# Reading an antibody interface with ComE operon protein 1

The starting design is an antibody Fv modelled against ComE operon protein 1 from Vibrio. All structures and binding effects here are predicted by computation, not measured in a laboratory.

Target: MFNMKWILTLCLFVFAPFSMAADSATDKYEGIEITVNINTATAEEIATMLKGIGEKKAQSIVDYREEHGPFKTAADLKSVKGIGEATVKKNEDRILL

Starting design: VH: QVQLVQSGAEVKKPGASVKVSCKASGYNFTEYDMNWVRQAPGQGLEWMGWIFAENGFTDYAQKVQGRVTMTADTSTSTAYMDLRSLRSDDTAVYYCARENDETVGNAFDVWGQGTTVTVSS VL: DIVMTQTPLSLSVTPGQPASISCKSSQSLLGYFGSNLLYWYLQKPGQPPQLLIYEASNRFSGVPDRFSGSGSGTDFTLKISRVEAEDVGIYYCMQNYWLPLTFGQGTKVEIK

Predicted structure:
Amino acid sequence: MFNMKWILTLCLFVFAPFSMAADSATDKYEGIEITVNINTATAEEIATMLKGIGEKKAQSIVDYREEHGPFKTAADLKSVKGIGEATVKKNEDRILL
Amino acid sequence: QVQLVQSGAEVKKPGASVKVSCKASGYNFTEYDMNWVRQAPGQGLEWMGWIFAENGFTDYAQKVQGRVTMTADTSTSTAYMDLRSLRSDDTAVYYCARENDETVGNAFDVWGQGTTVTVSS
Amino acid sequence: DIVMTQTPLSLSVTPGQPASISCKSSQSLLGYFGSNLLYWYLQKPGQPPQLLIYEASNRFSGVPDRFSGSGSGTDFTLKISRVEAEDVGIYYCMQNYWLPLTFGQGTKVEIK
């Protein structure tokens, strides 16, 4: 009786590396929303995050809220000298209160 | 005196690139958006995009998205518009214009003299 | 995109007579602060555009008072009370309410 069908040996190894798919991390980051709380952010954060608002305008925002209290609406930004309505509107998706 | 001075006229072949410069003087270059507007021969004005020099934020018109890059050099107070893969319908006068949100409600209050770009085979 | 429609596209005016240009937007241009984000430019022959009117009704510095802007929402008008030879050129309305920024087609004003 020659039942030599079974050879009981093999450590299995090995599978191919999976590095072939560069994940789509770049595509995932394209949808990241950037927001800034204008009542709590520093002038540097405001200037870094908001379009068309540099250090001077950002400091004016901070100075205004320190003197007059926190902004209640985005429209209250009209009281900050030197900031145009179209500038505020281009940031409407970035401004938090 | 506030002034925007642009680079000279360019003649290009289809598929080439052009880089137009806009040198600002008489104001703080980093405080205002710079817009680019073009005008094809006998046509109206077409907005291309803007850049804010302090932080490099840009937005581009979809028609030129992927072919345009706007940059700014704050050390020379100069904005640049680089348009690639030129086509004959890119033939136009290209203007830079300062957007002033401080005193004129986001109007374009100062314009460069224009740069003629001709794309012909 | 916000479509800006100017009428008429061409206007021939006897010197000293009034002119009126209509600009209509496909959407309201009334912003959060109650300003209309609508602007008028004049492009004289061989020149870049120059600002005339900002936020629908405010004259830019140095613009003669014969120029006036009016309207709100979607309907805007530029009026020249007495057209002079120096007023020839192409008039454009522009919106800065929403990207992309868009211009009207232009209205060519000539002296007859």
């Amino acid at each position: 009786m020659f039942n030599m069908k079974w050879i009981l040996t093999l450590c299995l190894f090995v599978f191919a590396p999976f590095s072939m798919a560069a994940d789509s991390a770049t595509d995932k980051y394209e949808g990241i929303e950037i927001t800034v709380n204008i009542n709590t952010a520093t002038a540097e954060e405001i200037a870094t995050m908001l379009k068309g608002i540099g250090e001077k305008k950002a400091q004016s925002i901070v100075d205004y809220r320190e003197e007059h209290g926190p902004f209640k609406t985005a429209a209250d930004l009209k009281s900050v000298k030197g900031i145009g309505e179209a500038t505020v509107k281009k940031n409407e998706d970035r401004i938090l209160l | 005196q506030v002034q925007l001075v642009q680079s000279g006229a360019e003649v290009k072949k289809p598929g080439a690139s052009v880089k137009v410069s806009c040198k600002a003087s008489g104001y703080n270059f980093t405080e205002y958006d710079m817009n680019w507007v073009r005008q094809a021969p006998g046509q109206g004005l077409e907005w291309m995009g803007w850049i804010f020099a302090e932080n490099g934020f840009t937005d581009y018109a979809q028609k030129v998205q992927g072919r345009v890059t706007m940059t700014a050099d704050t050390s020379t107070s100069t904005a640049y518009m680089d348009l690639r893969s030129l086509r004959s319908d890119d033939t136009a006068v290209y203007y830079c214009a300062r957007e002033n949100d401080e005193t004129v409600g986001n109007a374009f209050d100062v314009w460069g003299q224009g740069t003629t770009v001709t794309v012909s085979s | 995109d916000i479509v800006m429609t100017q009428t008429p596209l061409s206007l021939s005016v006897t010197p000293g007579q009034p002119a009126s240009i209509s600009c209509k937007s496909s959407q309201s241009l009334l912003g959060y602060f109650g300003s209309n984000l609508l602007y008028w430019y004049l492009q004289k022959p061989g020149q870049p555009p120059q600002l005339l009117i900002y936020e629908a009704s405010n004259r830019f510095s140095g613009v003669p008072d014969r120029f006036s802007g009016s309207g709100s929402g979607t309907d805007f008008t530029l009026k020249i009370s007495r057209v002079e030879a120096e007023d020839v050129g192409i008039y454009y309305c522009m919106q800065n309410y929403w990207l992309p920024l868009t211009f009207g087609q232009g209205t060519k004003v000539e002296i007859k």

Numbering is sequential along each chain. Antibody residues carry a VH or VL label, and unlabelled residues belong to the target.

VH lies across the target's Lys51–Gly54 loop and forms salt bridges with Lys51, Lys57 and Lys90. VL sits against the helix carrying Glu85 and Lys89. Each mutant is made from, and compared with, the baseline: the best design so far.

## 1. VH Asp33→Ile

VH Asp33, in CDR-H1, forms a salt bridge with Lys90. The swap is expected to enhance affinity and becomes the baseline. Isoleucine rests against Gly52 and Lys90, while VL Asn96 gains a hydrogen bond to that lysine. Compact nonpolar packing may suit this spot better than a charge.

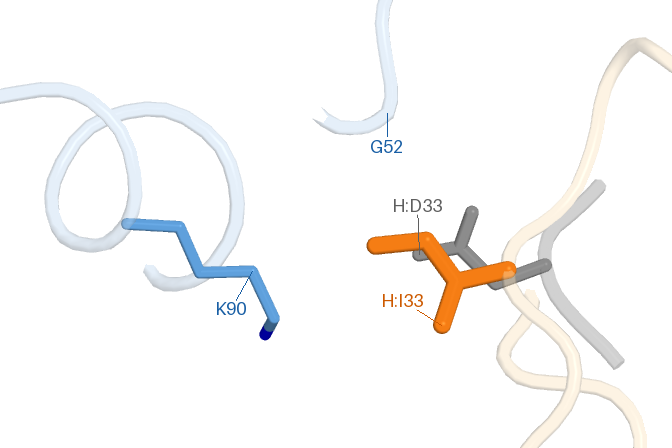
VH Asp33→Ile beside Gly52 and Lys90, with the old side chain gray, the new one orange and target residues blue. In every panel, a dashed line is a polar contact in that particular model; the text goes by what most predictions agree on, which may be fewer bonds.

## 2. VH Phe57→Leu and VL Gly31→Ile

VH Phe57 touches Tyr29, Ile34, Met49, Leu50, Lys51 and Arg94, whereas VL Gly31 only grazes Glu85. The pair is far inferior by the score and is dropped. No reliable binding arrangement emerges, so neither the smaller VH side chain nor the bulkier VL one can be singled out.

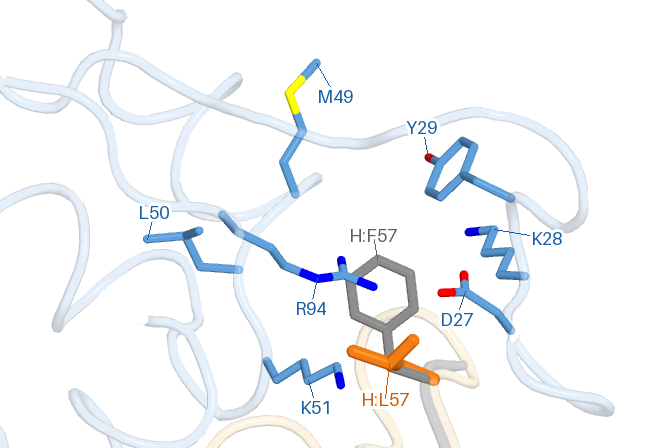
VH Phe57→Leu overlaid on the baseline pose, near Tyr29, Met49, Lys51 and Arg94.

## 3. VL Tyr97→Leu

In CDR-L3, VL Tyr97 leans on Lys89. Leucine is superior by the score and is carried forward. It keeps that contact, and Glu85 gains hydrogen bonds from VH Asn106, VL Gly31 and VL Gly34, although VL Asn96 releases Lys90. The smaller side chain may let neighboring loops settle closer.

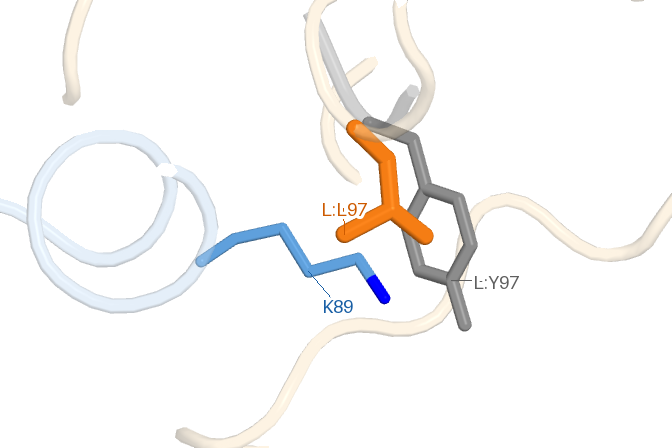
VL Tyr97→Leu beside Lys89.

## 4. VL Leu97→Asp

VL Leu97 lies against Lys89. Aspartate is expected to reduce affinity, so leucine stays. The loss comes despite a new salt bridge and backbone hydrogen bond to Lys89. Pairing the charges may not repay the cost of stripping water from them.

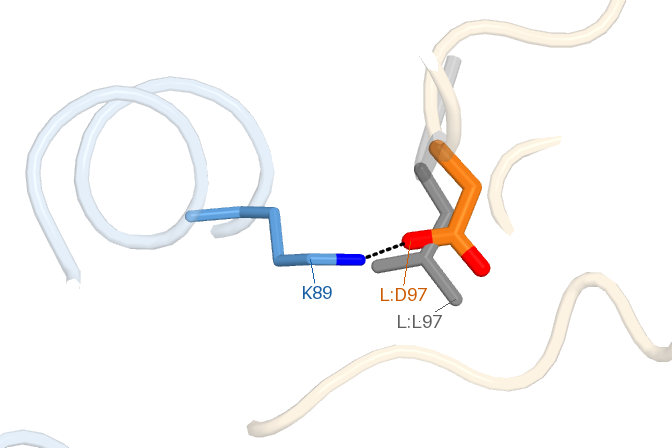
VL Leu97→Asp beside Lys89.

## 5. VH Ile33→Trp

VH Ile33 contacts Gly52 and Lys90. By the score, tryptophan is far inferior. It keeps both contacts and reaches Lys51, but VH Trp50 loses that lysine, and CDR-H3 loses hydrogen bonds to the Gly84 and Glu85 backbone. The large ring probably crowds its neighbors.

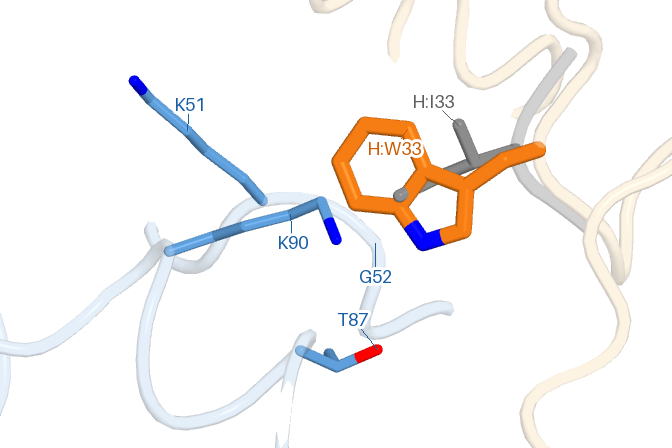
VH Ile33→Trp among Lys51, Gly52, Thr87 and Lys90.

## 6. VH Ile33→Glu

Glutamate replaces the same isoleucine beside Gly52 and Lys90. This swap is expected to reduce affinity sharply. A salt bridge to Lys90 returns, but VL Gly34 and VL Ser35 lose backbone hydrogen bonds to Glu85. As with aspartate, an acid seems a poor substitute for nonpolar packing here.

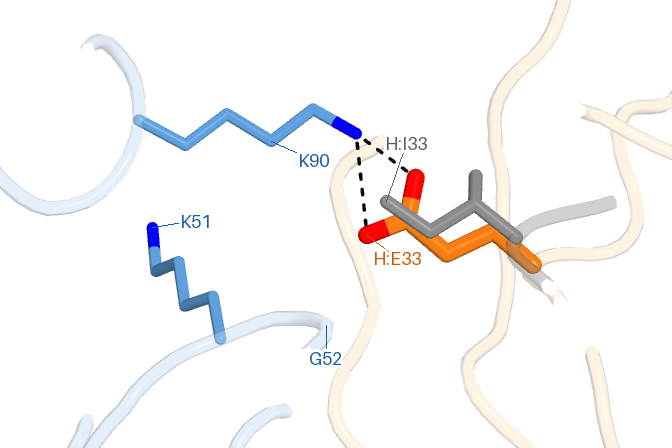
VH Ile33→Glu with Lys51, Gly52 and Lys90.

## 7. VL Tyr32→Leu

VL Tyr32, in CDR-L1, touches Lys89, hydrogen-bonds to Glu92 and holds Glu85 through its backbone. The mutant scores as far inferior to the baseline. Leucine keeps only the backbone bond, and CDR-H3 loses contacts with Gly84. It probably lacks the reach that the ring and hydroxyl provide along this helix.

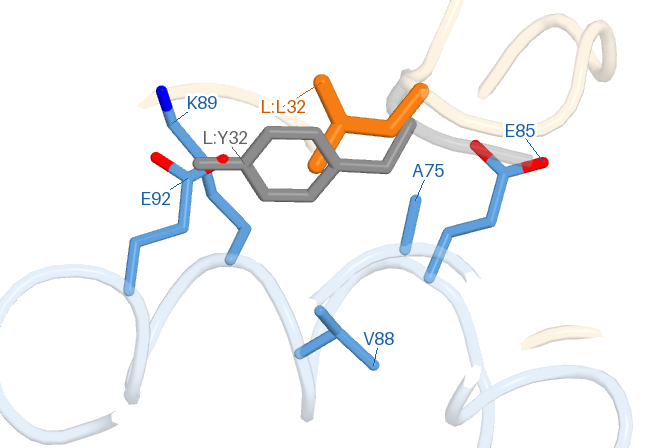
VL Tyr32→Leu near Glu85, Val88, Lys89 and Glu92.

## 8. VH Phe52→Gln and VL Phe33→Tyr

VH Phe52 covers Gly52, Ile53 and Gly54, while VL Phe33 nestles among residues including Ala75, Leu77 and Val88. Together, the swaps are expected to reduce affinity greatly. Glutamine hydrogen-bonds to the loop's backbone but leaves Gly54, and tyrosine loses Leu77 and Gly84. The glycine-rich loop may prefer a flat ring, though this pair alone cannot show that.

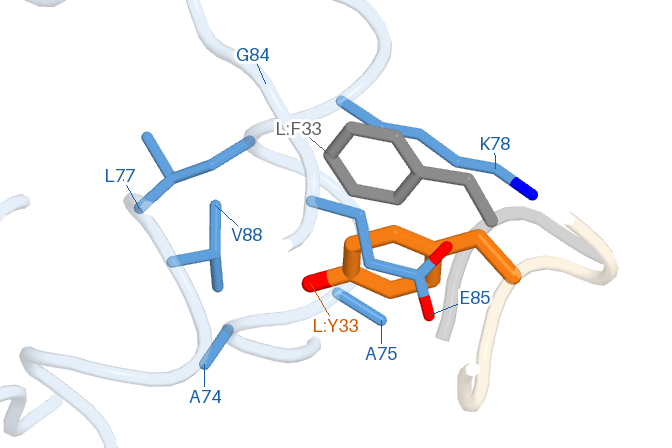
VL Phe33→Tyr among Ala75, Leu77, Lys78, Glu85 and Val88.

## 9. VH Glu99→Val

VH Glu99, in CDR-H3, forms a salt bridge with Lys90. Valine is far inferior by the score, and the antibody can no longer be placed with confidence. The likely cause is that Lys90 loses its remaining charge partner on the binder.

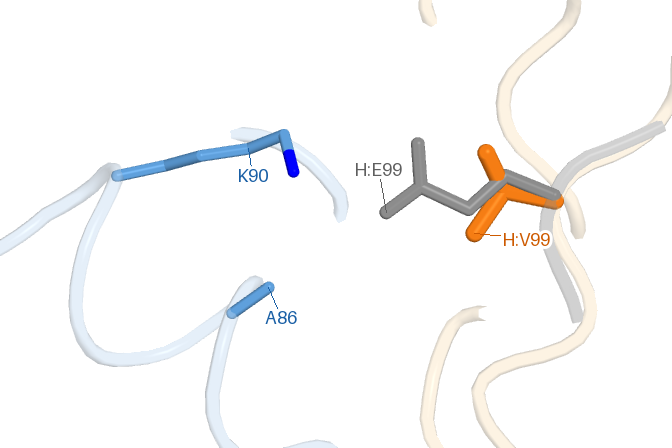
VH Glu99→Val overlaid on the baseline pose, beside Ala86 and Lys90.

## 10. VH Ile33→Tyr

The baseline still has VH Ile33 against Gly52 and Lys90. Tyrosine is expected to reduce affinity. It retains both contacts and adds a hydrogen bond to Thr87, but VH Asp101 and VH Asn106 lose their hold on Gly84. Extra bulk again appears to disturb CDR-H3.

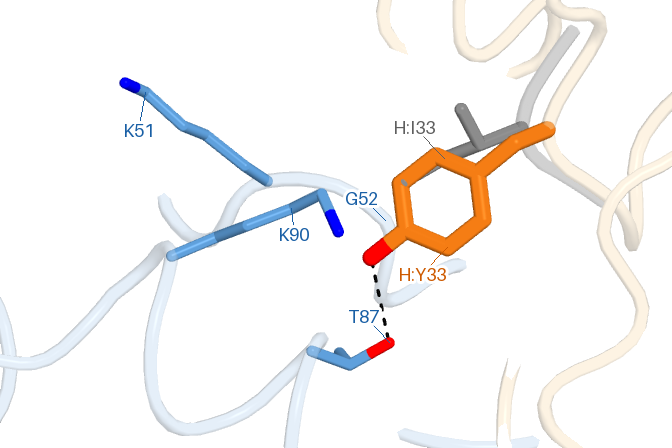
VH Ile33→Tyr among Lys51, Gly52, Thr87 and Lys90.

## 11. VH Glu54→Gly and VH Val104→Ser

VH Glu54 touches Gly54 and bonds to the backbone of Glu55, close to that residue's negative charge. VH Val104 has no lasting target contact. Superior by the score, this mutant becomes the baseline.

Neither new residue steadily touches the target, but VH Glu31 now meets Gly54 and bonds to the Glu55 and Lys56 backbone. Relief of charge repulsion is plausible, although the two swaps' effects cannot be separated.

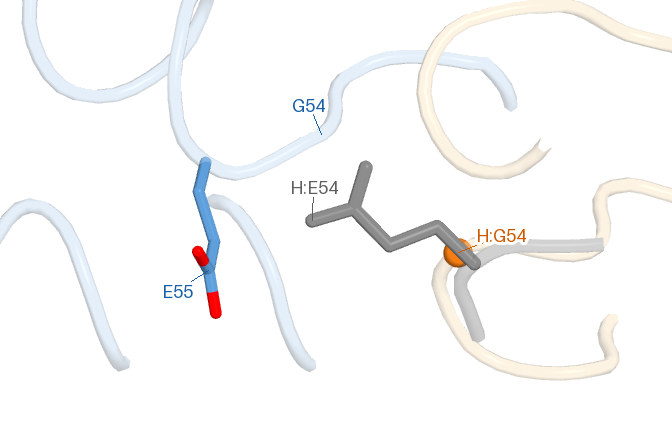
VH Glu54→Gly beside the target's Gly54 and Glu55.

## 12. VH Asp59→Lys and VH Asp101→Gln

VH Asp59 pairs with Lys51. VH Asp101 pairs with Lys57 and hydrogen-bonds to Thr87 and the Gly84 backbone. Changing both is expected to reduce affinity severely, and no dependable complex is predicted. Removing two salt bridges while placing a positive charge near Lys51 probably spoils the electrostatic match.

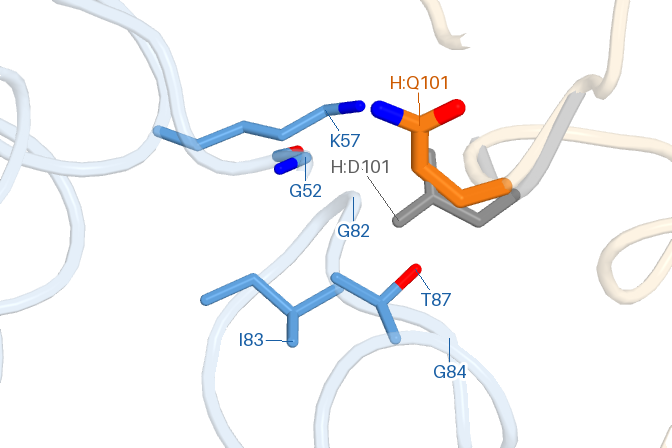
VH Asp101→Gln overlaid on the baseline pose, near Lys57, Gly84 and Thr87.

## 13. VH Asp101→Trp and VL Leu37→Phe

VH Asp101 links Lys57, Gly84 and Thr87, while VL Leu37 rests on Glu85 and Ala86. The combination is far inferior by the score. Its position on the target is uncertain, so contacts offer no explanation; lost charge, added bulk or both could be responsible.

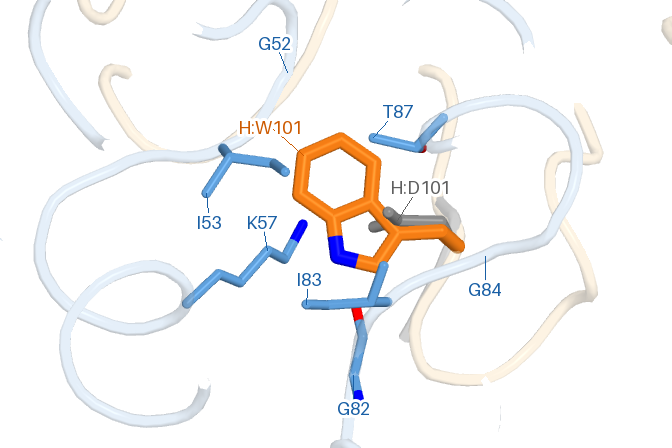
VH Asp101→Trp overlaid on the baseline pose, near Lys57, Gly84 and Thr87.

## 14. VH Trp50→Glu and VL Leu97→Trp

VH Trp50 presses against Lys51 and Lys90, and VL Leu97 against Lys89. These swaps are expected to reduce affinity substantially. Glutamate forms salt bridges with Lys51 and Lys90, and the new tryptophan keeps Lys89, but VH Ile33 loses Lys90 and CDR-H2 loses bonds to Ala25 and Thr26. Either swap might upset the packing.

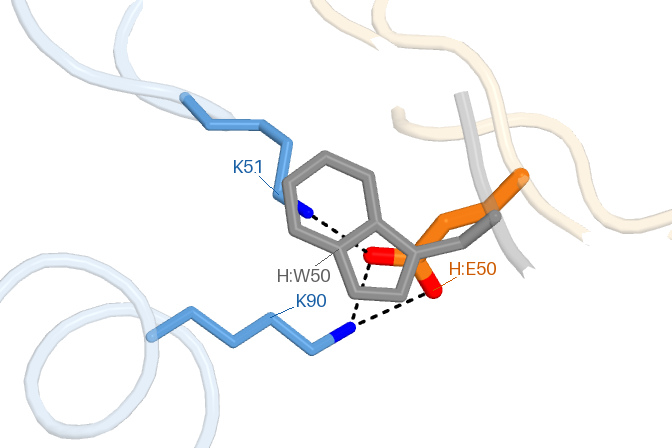
VH Trp50→Glu with Lys51 and Lys90.

## 15. VL Phe33→Tyr

VL Phe33 contacts Ala75, Leu77, Lys78, Glu85 and Val88. Tyrosine alone leaves predicted affinity about the same, and the baseline stands. It adds hydrogen bonds to the backbone of Leu77, Lys78 and Ile83, perhaps just offsetting the cost of burying a hydroxyl. This points toward VH Phe52→Gln as the main liability in mutant 8, though the baseline has since changed.

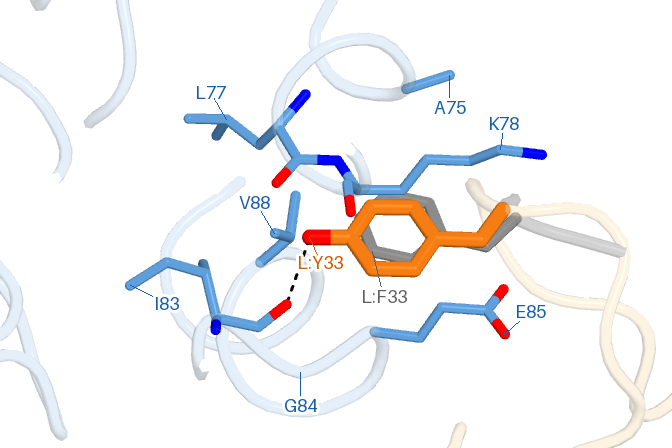
VL Phe33→Tyr among Leu77, Lys78, Ile83, Glu85 and Val88.

## 16. VH Gly56→Ala

VH Gly56, in CDR-H2, shares a backbone-to-backbone hydrogen bond with Ala25. Alanine is roughly level by the score and is not adopted. The bond persists, suggesting that the methyl group fits but adds little.

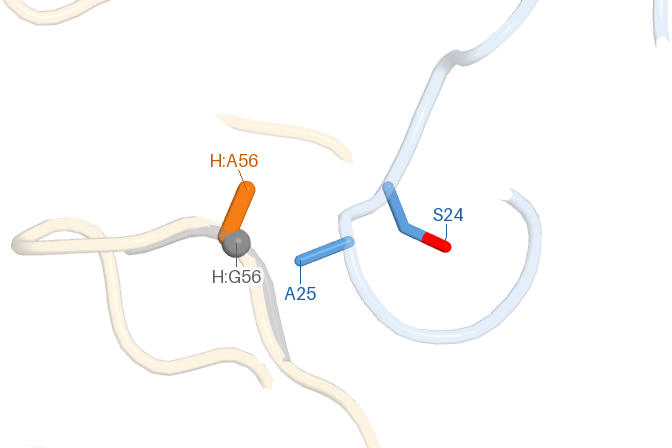
VH Gly56→Ala beside Ser24 and Ala25.

## What this target wants

The best design is mutant 11, which carries VH Asp33→Ile, VH Glu54→Gly, VH Val104→Ser and VL Tyr97→Leu. It is far superior to the start by the score, and its interface is predicted with confidence.

Final design: VH: QVQLVQSGAEVKKPGASVKVSCKASGYNFTEYIMNWVRQAPGQGLEWMGWIFAGNGFTDYAQKVQGRVTMTADTSTSTAYMDLRSLRSDDTAVYYCARENDETSGNAFDVWGQGTTVTVSS VL: DIVMTQTPLSLSVTPGQPASISCKSSQSLLGYFGSNLLYWYLQKPGQPPQLLIYEASNRFSGVPDRFSGSGSGTDFTLKISRVEAEDVGIYYCMQNLWLPLTFGQGTKVEIK

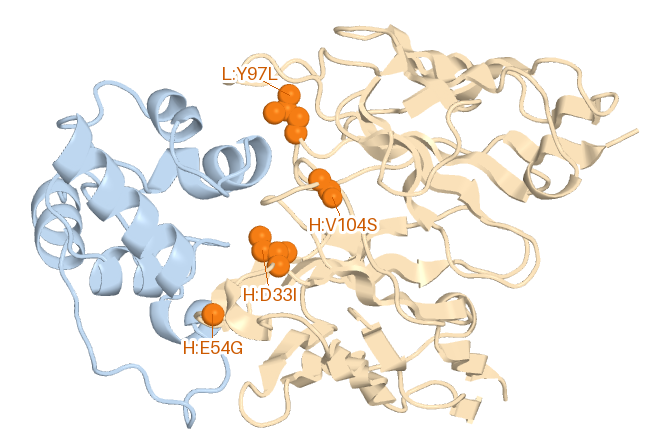
The final complex, with the target pale blue, the binder pale orange and side chains that differ from the start as orange spheres.

The predictions favor meeting this lysine-rich surface with acids at particular positions. The clearest case is VH Glu99 opposite Lys90. VH Asp59 at Lys51 and VH Asp101 at Lys57 also look worth keeping, though they change only in double mutants. At VH 33 and VL 97, medium-sized nonpolar side chains fare best, even though acids there can form salt bridges.

Aromatic rings supply much of the modelled packing. Tyrosine is favored over leucine at VL 32, and VL 33 accepts phenylalanine or tyrosine. Paired swaps give more tentative support to VH Trp50, VH Phe52 and VH Phe57.

The predictions argue against acids or large rings at VH 33, aspartate at VL 97, and possibly an acid at VH 54 beside Glu55. A new salt bridge or hydrogen bond is best weighed against the contacts that neighboring loops lose.